Minibinder design against a bacterial Aha1-like domain

The binder covers a target surface made of a long helix, neighbouring strands and the loops around them, where hydrophobic patches lie among charged side chains. The target is the bacterial Activator of Hsp90 ATPase homologue 1/2-like C-terminal domain-containing protein, and the binder is a helical miniprotein of 91 residues.

Target sequence: MPTTNVERFVGAPRANVFRALLDARSVRTWMVPDGMSSRVLEFDPRVGGRFRISLTYDRPTEAGKTTAHTDTFHGVFARLVPDREVVQTVEFETEDPDLRGEMTVTYTLVDAPGGTTVTARHENLPPGLSPRDNETGFRMALAKLARLNERAAED

Starting binder: PPIPLDLSSPEGIERSLQAAFEALWEAFEREGAKSPEARAARAALERAMERLREVVDQADEDNDEAIEAFSPGLFRLVWRIQLLLHRVRKQ

Here is the predicted structure of the unmutated complex.
Amino acid sequence: MPTTNVERFVGAPRANVFRALLDARSVRTWMVPDGMSSRVLEFDPRVGGRFRISLTYDRPTEAGKTTAHTDTFHGVFARLVPDREVVQTVEFETEDPDLRGEMTVTYTLVDAPGGTTVTARHENLPPGLSPRDNETGFRMALAKLARLNERAAED
Amino acid sequence: PPIPLDLSSPEGIERSLQAAFEALWEAFEREGAKSPEARAARAALERAMERLREVVDQADEDNDEAIEAFSPGLFRLVWRIQLLLHRVRKQ
């Protein structure tokens, strides 16, 4: 099963970064792409806690009718080591066997001069996901995490 | 009508990804992966994704203004694009 690994420096203390990774408001309010709605159905950021999130496009066209385009994923906060590590399982709710199965994302936080180095490792990617595109996505996500935390630290 | 692509700015790339994603989903549901509309939408989506990869690959910790211009949740759209392209390739 493919593994991806992306790394980003964040100019903020580990405690701030750890809190941001578990922030329900980030999932509910500002992490929704334009043209998409998000429903956070569960989000319990403690060891053994569950999360379940739906992302929907519902845009009928003049040429015809469309059904809503919904992807739902869920998982568990499998391990939380305060200020050091967040491990989540993630699974798409799908009938497609190439996209089923549990993947694991591990965020590791290490002190670095002036801040924190964050590593996001994904393991057991379903064969239907592109490792390169998953890396592209998580490089963007970690850069957003970094800037949010750096702006908060400057306040 | 052809899917408009504006790949010259981060905002344009994001709009192009969204438009191409929606067009591909609709054409695939209506007429399947081999229809002219689905093929055109897939090509547009793949071009926009390649541009996104280039922008992200060129960014670093000191030079990521382009990434800051993308909406915060764009990586979730990238996941959804992967799911759709996988379905399309299987047909």
């Amino acid at each position: 099963m493919p593994t991806t690994n992306v790394e980003r420096f964040v100019g903020a203390p580990r405690a701030n970064v750890f809190r941001a990774l578990l922030d329900a408001r980030s999932v509910r309010t500002w992490m929704v792409p334009d043209g998409m709605s998000s429903r956070v159905l569960e989000f319990d950021p403690r060891v053994g806690g569950r999360f379940r999130i739906s992302l929907t496009y519902d845009r009928p066209t003049e040429a015809g009718k469309t059904t809503a385009h919904t992807d739902t994923f869920h998982g568990v906060f499998a391990r939380l080591v305060p200020d050091r590590e967040v491990v989540q399982t993630v699974e798409f709710e799908t009938e497609d066997p190439d996209l089923r199965g549990e993947m694991t994302v591990t965020y590791t936080l290490v002190d670095a001069p002036g801040g924190t180095t964050v590593t996001a490792r994904h393991e057991n990617l379903p064969p239907g996901l592109s490792p390169r595109d998953n890396e592209t996505g998580f490089r963007m996500a970690l850069a957003k995490l970094a800037r949010l935390n750096e702006r908060a630290a400057e306040d | 009508p052809p899917i408009p692509l504006d790949l010259s700015s981060p905002e344009g790339i994001e709009r192009s990804l969204q438009a191409a994603f929606e067009a591909l989903w609709e054409a695939f549901e209506r007429e399947g992966a081999k229809s002219p509309e689905a093929r055109a939408a897939r090509a547009a989506l793949e071009r926009a994704m390649e541009r996104l990869r280039e922008v992200v690959d060129q960014a670093d910790e000191d030079n990521d203004e382009a990434i800051e211009a993308f909406s915060p949740g764009l990586f979730r759209l990238v996941w959804r694009i992967q799911l759709l392209l996988h379905r399309v390739r299987k047909q």

All structures and outcomes here are computed predictions, with no binding measurements behind them. Each round edits the template, the best binder so far, and is compared with it. Edits carry forward only when the result ranks better.

1. R80->Q ranks worse. In helix 4, the arginine forms a salt bridge with target D71, hydrogen bonds to the target's H69 backbone and lies against its M36 and L55. Glutamine still reaches M36 and D71, but its neutral hydrogen bond to D71 seems a poor substitute for the longer, charged side chain.

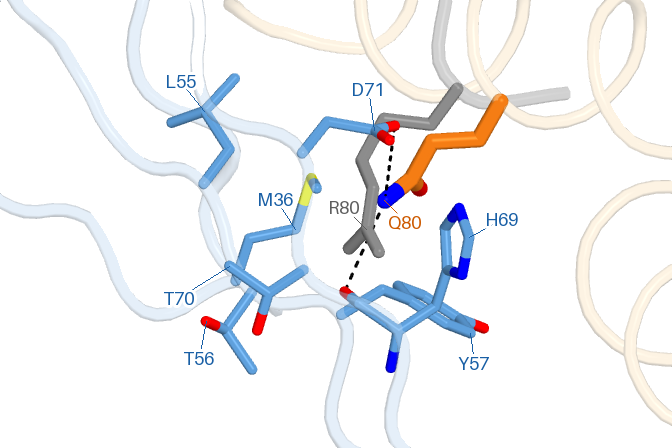
R80->Q, with the old side chain gray, the new one orange, and target residues including M36, L55, H69 and D71 blue. Here and below, any dashes link polar atoms that lie close in one sampled model; the description keeps to bonds found in a majority of the models.

2. F21->M with K90->I is far inferior by the score. Methionine in helix 1 keeps the contact with target Y57, while isoleucine at the end of helix 4 gives up salt bridges to target D96 and D98. Lost charge pairing is a plausible cause, though neither edit is tested alone.

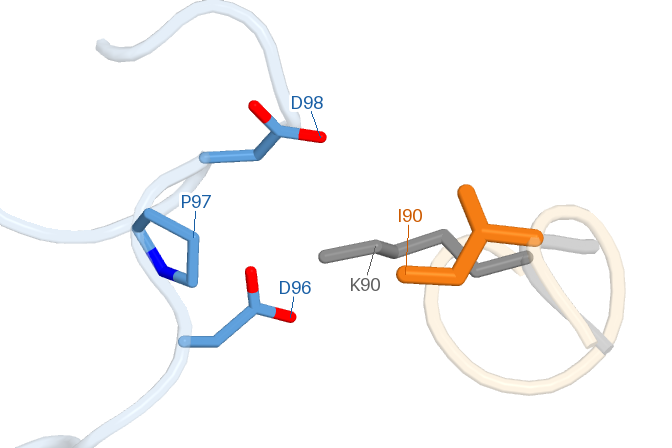
K90->I beside target D96, P97 and D98.

3. D57->E with L74->M ranks better, and both enter the template. In helix 2, glutamate keeps the salt bridge to target R132 but drops the one to R139. In helix 4, methionine rests on target M140 as leucine did. Binder S71 gains a hydrogen bond to the target's D34 backbone, yet the contacts do not clearly explain the improvement.

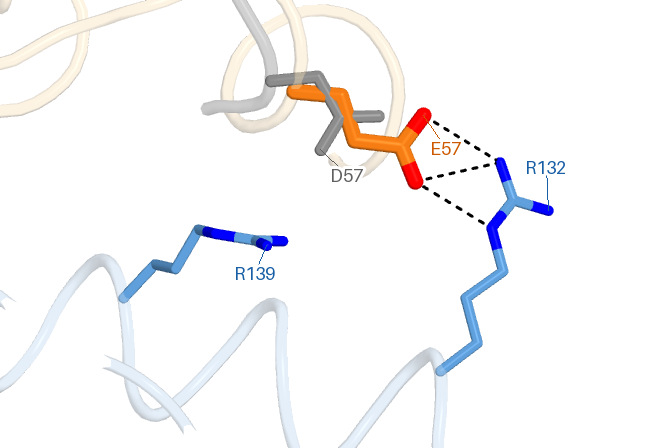
D57->E beside target R132 and R139.

4. Q18->K with R30->E ranks about the same, so the template stands. Both lie in helix 1. Lysine preserves the hydrogen bond to the target's D34 backbone, although binder positions 18 and 21 lose their packing against target Y57. Binder position 30 has no lasting target contact with either charge.

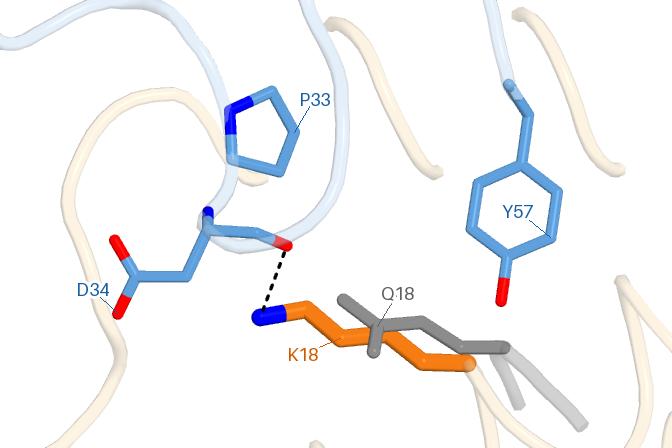
Q18->K beside target P33, D34 and Y57.

5. E68->L is superior by the score and joins the template. This helix 3 position trades its salt bridge with target R147 for broader packing across target A143, K144 and R147, keeping its backbone hydrogen bond to K144. Lysine and arginine have long hydrocarbon stems, which probably explains why leucine suits this positively charged patch.

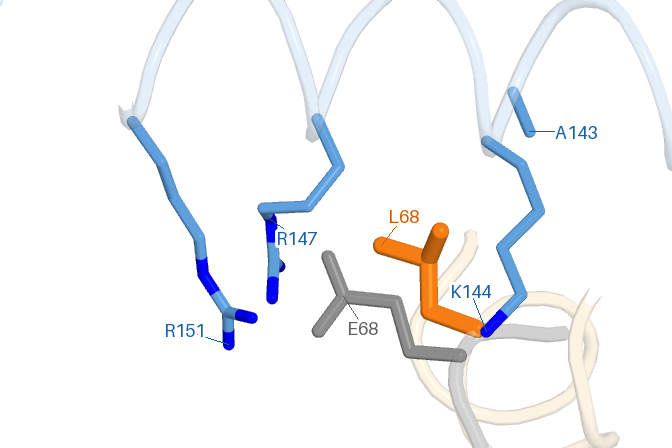
E68->L beside target A143, K144, R147 and R151.

6. With R80->K and Q82->M, the design ranks worse. Lysine keeps the salt bridge to target D71 but stops packing against L55. Methionine, also in helix 4, touches more of the target but loses glutamine's hydrogen bond to the target's S130 backbone. Either loss could be responsible.

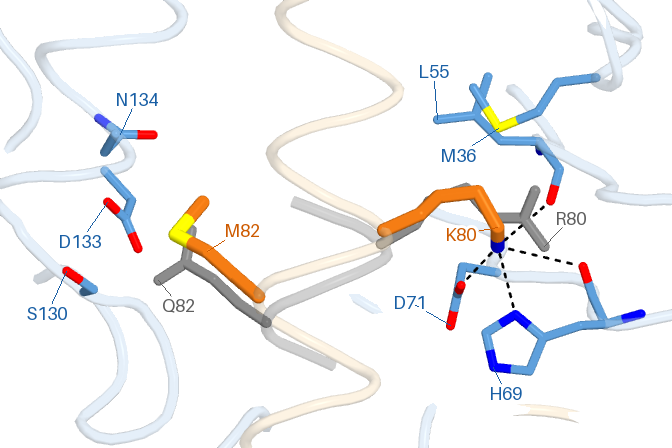
R80->K and Q82->M among target M36, L55, D71, S130 and D133.

7. W25->Q ranks worse. The helix 1 tryptophan spans target H69 and D71, whereas glutamine reaches only H69, and binder R87 loses its salt bridge to D71. A broad aromatic ring likely covers this strand better than a flexible amide.

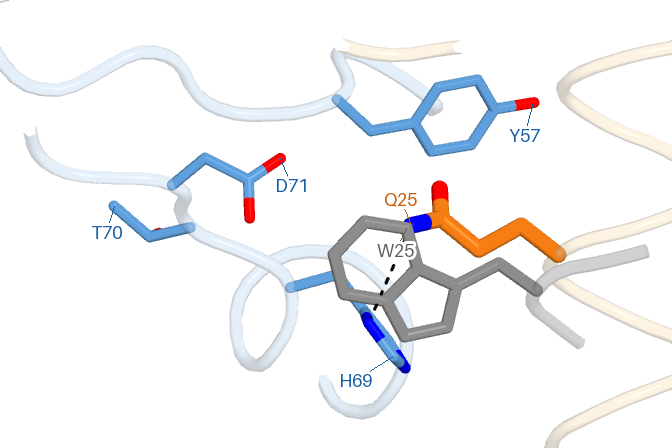
W25->Q beside target Y57, H69 and D71.

8. E14->Y proves far inferior by the score. Tyrosine removes a negative charge from helix 1 near target D34, packs against that residue and hydrogen bonds to its backbone. These apparent gains do not explain the result. Losses elsewhere may matter: binder R80 no longer bonds to the target's L55 backbone, nor binder R87 to target D71.

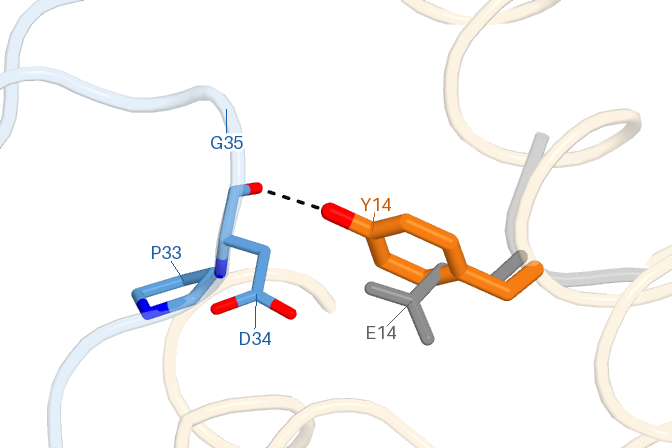
E14->Y beside target P33, D34 and G35.

9. Together, E22->A and E57->P rank far worse. Alanine in helix 1 stays against target Y57 but cannot hydrogen bond to target H69. Binder positions 57 and 50 both lose salt bridges to target R132. Proline lacks a backbone amide hydrogen and may distort helix 2, though its effect is not isolated.

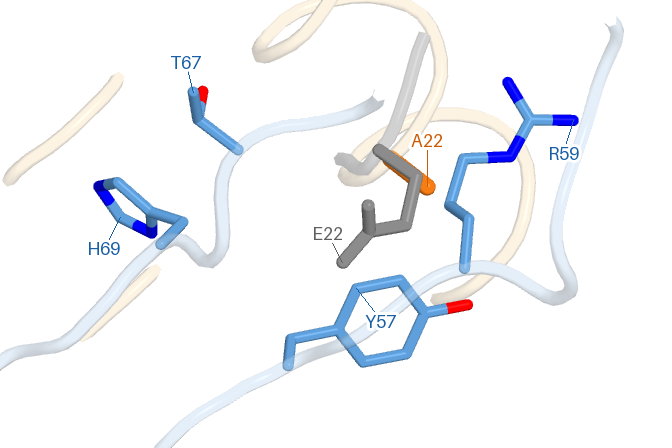
E22->A beside target Y57, R59 and H69.

10. G73->S with R80->M ranks far worse. Serine, in the loop before helix 4, settles against target P33. Methionine retains arginine's packing on target M36 and L55 but loses the D71 salt bridge and the hydrogen bonds to the target backbone. As in round 1, those polar contacts appear important, although replacing a loop glycine could also hurt.

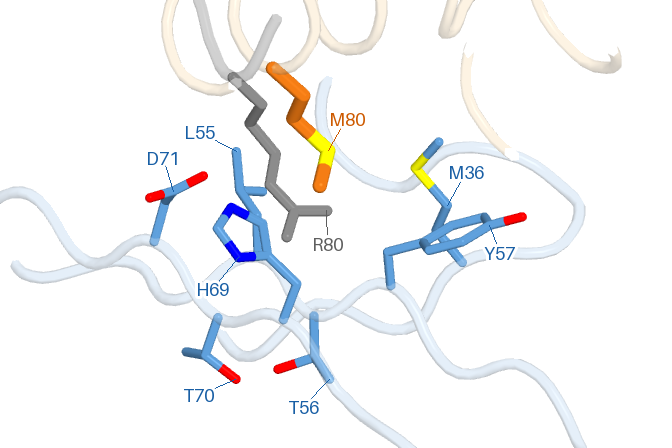
R80->M beside target M36, L55, H69 and D71.

11. The pair L52->I and D64->N is far inferior by the score. Isoleucine in helix 2 keeps target M140 but loses T136, and asparagine in helix 3 forfeits the salt bridge to target R8. Binder E61 also loses contact with R8. Altered shape, lost charge or both may account for the drop.

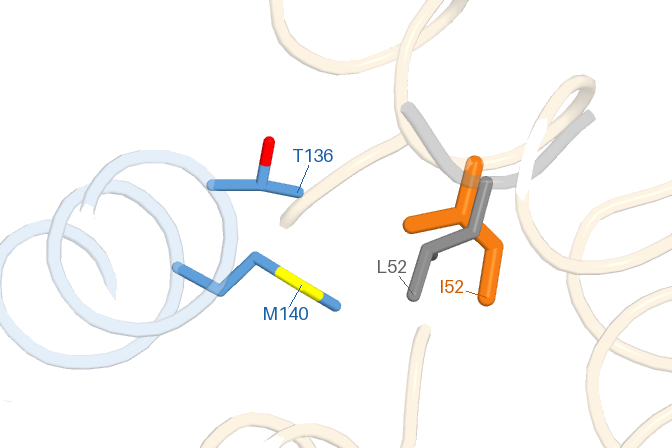
L52->I beside target T136 and M140.

12. V56->Q ranks far worse. The helix 2 valine nestles against target T136, R139 and M140. With glutamine, the binder cannot be placed reliably, so its new contacts are unknown. A longer, polar side chain presumably fits badly where these helices meet.

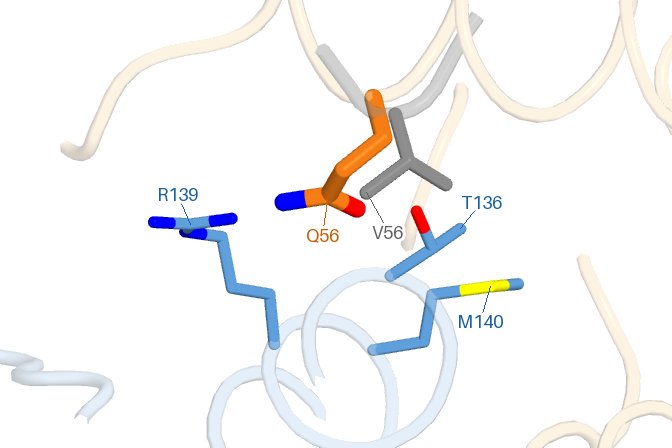
V56->Q beside target T136, R139 and M140.

13. E26->H with L68->I is inferior by the score. Position 26 in helix 1 goes from grazing target H69 to no consistent contact. Isoleucine keeps the backbone hydrogen bond to target K144 but no longer packs against it. Leucine's shape may fit better, though the paired edit leaves this uncertain.

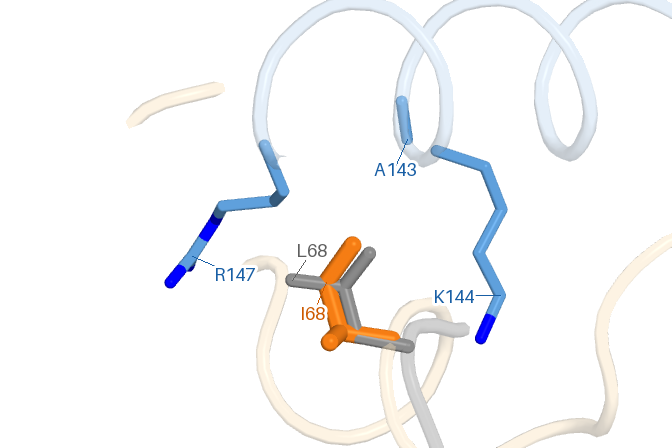
L68->I beside target A143, K144 and R147.

14. M74->A ranks worse. Methionine lies against target M140, while alanine only brushes it and target P33. Since leucine also reached M140, this position seems to need a hydrophobic side chain long enough to span the gap.

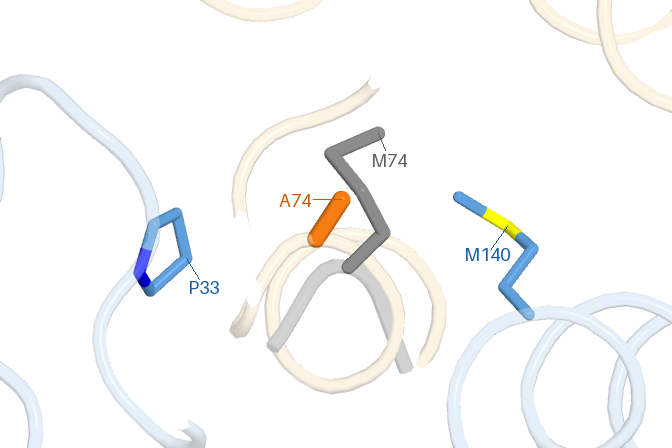
M74->A beside target P33 and M140.

15. Combining R80->E and Q82->W gives a design that ranks far worse. Glutamate puts a negative charge beside target D71, likely turning attraction into repulsion. Tryptophan still meets target L129 and D133 but lacks the hydrogen bond to the S130 backbone. Both edits may contribute.

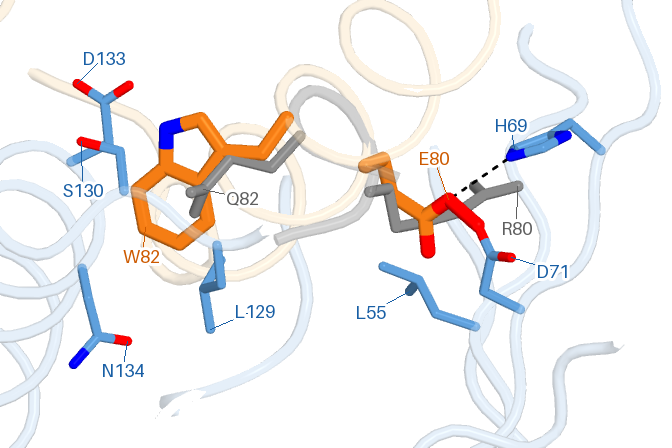
R80->E and Q82->W among target L55, D71, L129, S130 and D133.

16. E57->N with S71->E is far inferior by the score. Asparagine loses the salt bridge to target R132. In the binder's loop, glutamate still touches target D34 but gives up serine's hydrogen bond to that backbone and its contact with target P33. A small hydroxyl may suit this acidic spot better, but the effects cannot be separated.

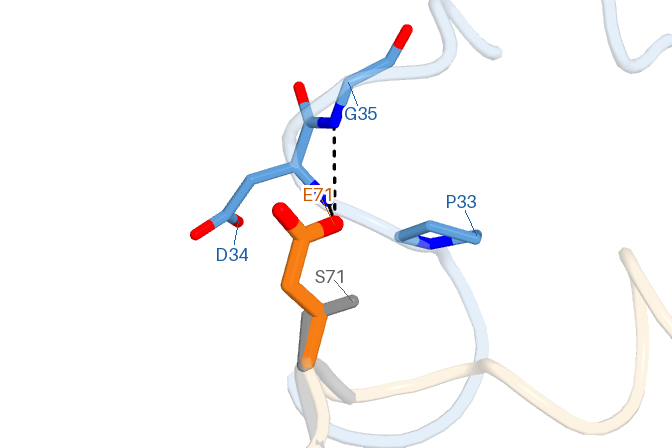
S71->E beside target P33, D34 and G35.

The best design is the template from round 5, carrying D57->E, L74->M and E68->L. It ranks far better than the starting binder, and its interface is predicted with confidence.

Final binder: PPIPLDLSSPEGIERSLQAAFEALWEAFEREGAKSPEARAARAALERAMERLREVVEQADEDNDEAILAFSPGMFRLVWRIQLLLHRVRKQ

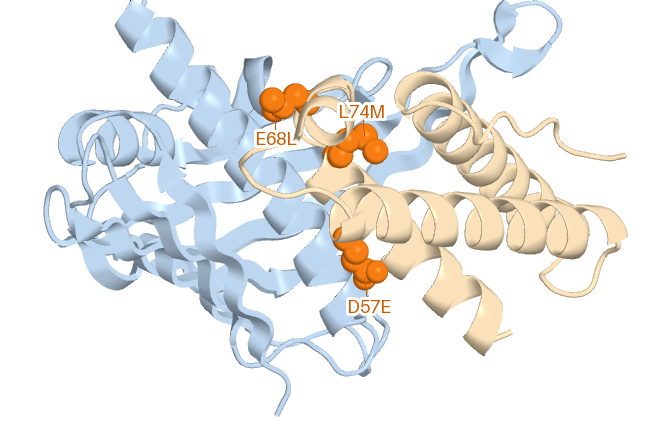
The whole final complex, with the target pale blue, the binder pale orange and side chains that differ from the start as orange spheres.

The predictions favor hydrophobic side chains along the target helix from T136 to R147: a compact valine at binder position 56, leucine at 68 and a long side chain such as methionine at 74. Around target H69 and D71, they favor the binder's aromatic W25 and its R80, which combines packing, hydrogen bonds and positive charge. Every design that replaces R80 ranks lower. Binder F75, W79 and L83 also cover hydrophobic target residues in the model, but no round tests them.

Paired edits suggest, less firmly, keeping binder L52, acids at 57 and 64 facing target R132 and R8, lysine at 90 near target D98, and the hydrogen bonds from binder S71 and Q82 to the target backbone. The predictions disfavor glutamine at binder positions 25, 56 and 80, alanine at 74 and tyrosine at 14, and probably proline at 57 or an acid at 80. Added local contacts are not enough for a better predicted result, so each edit is best judged across the whole interface.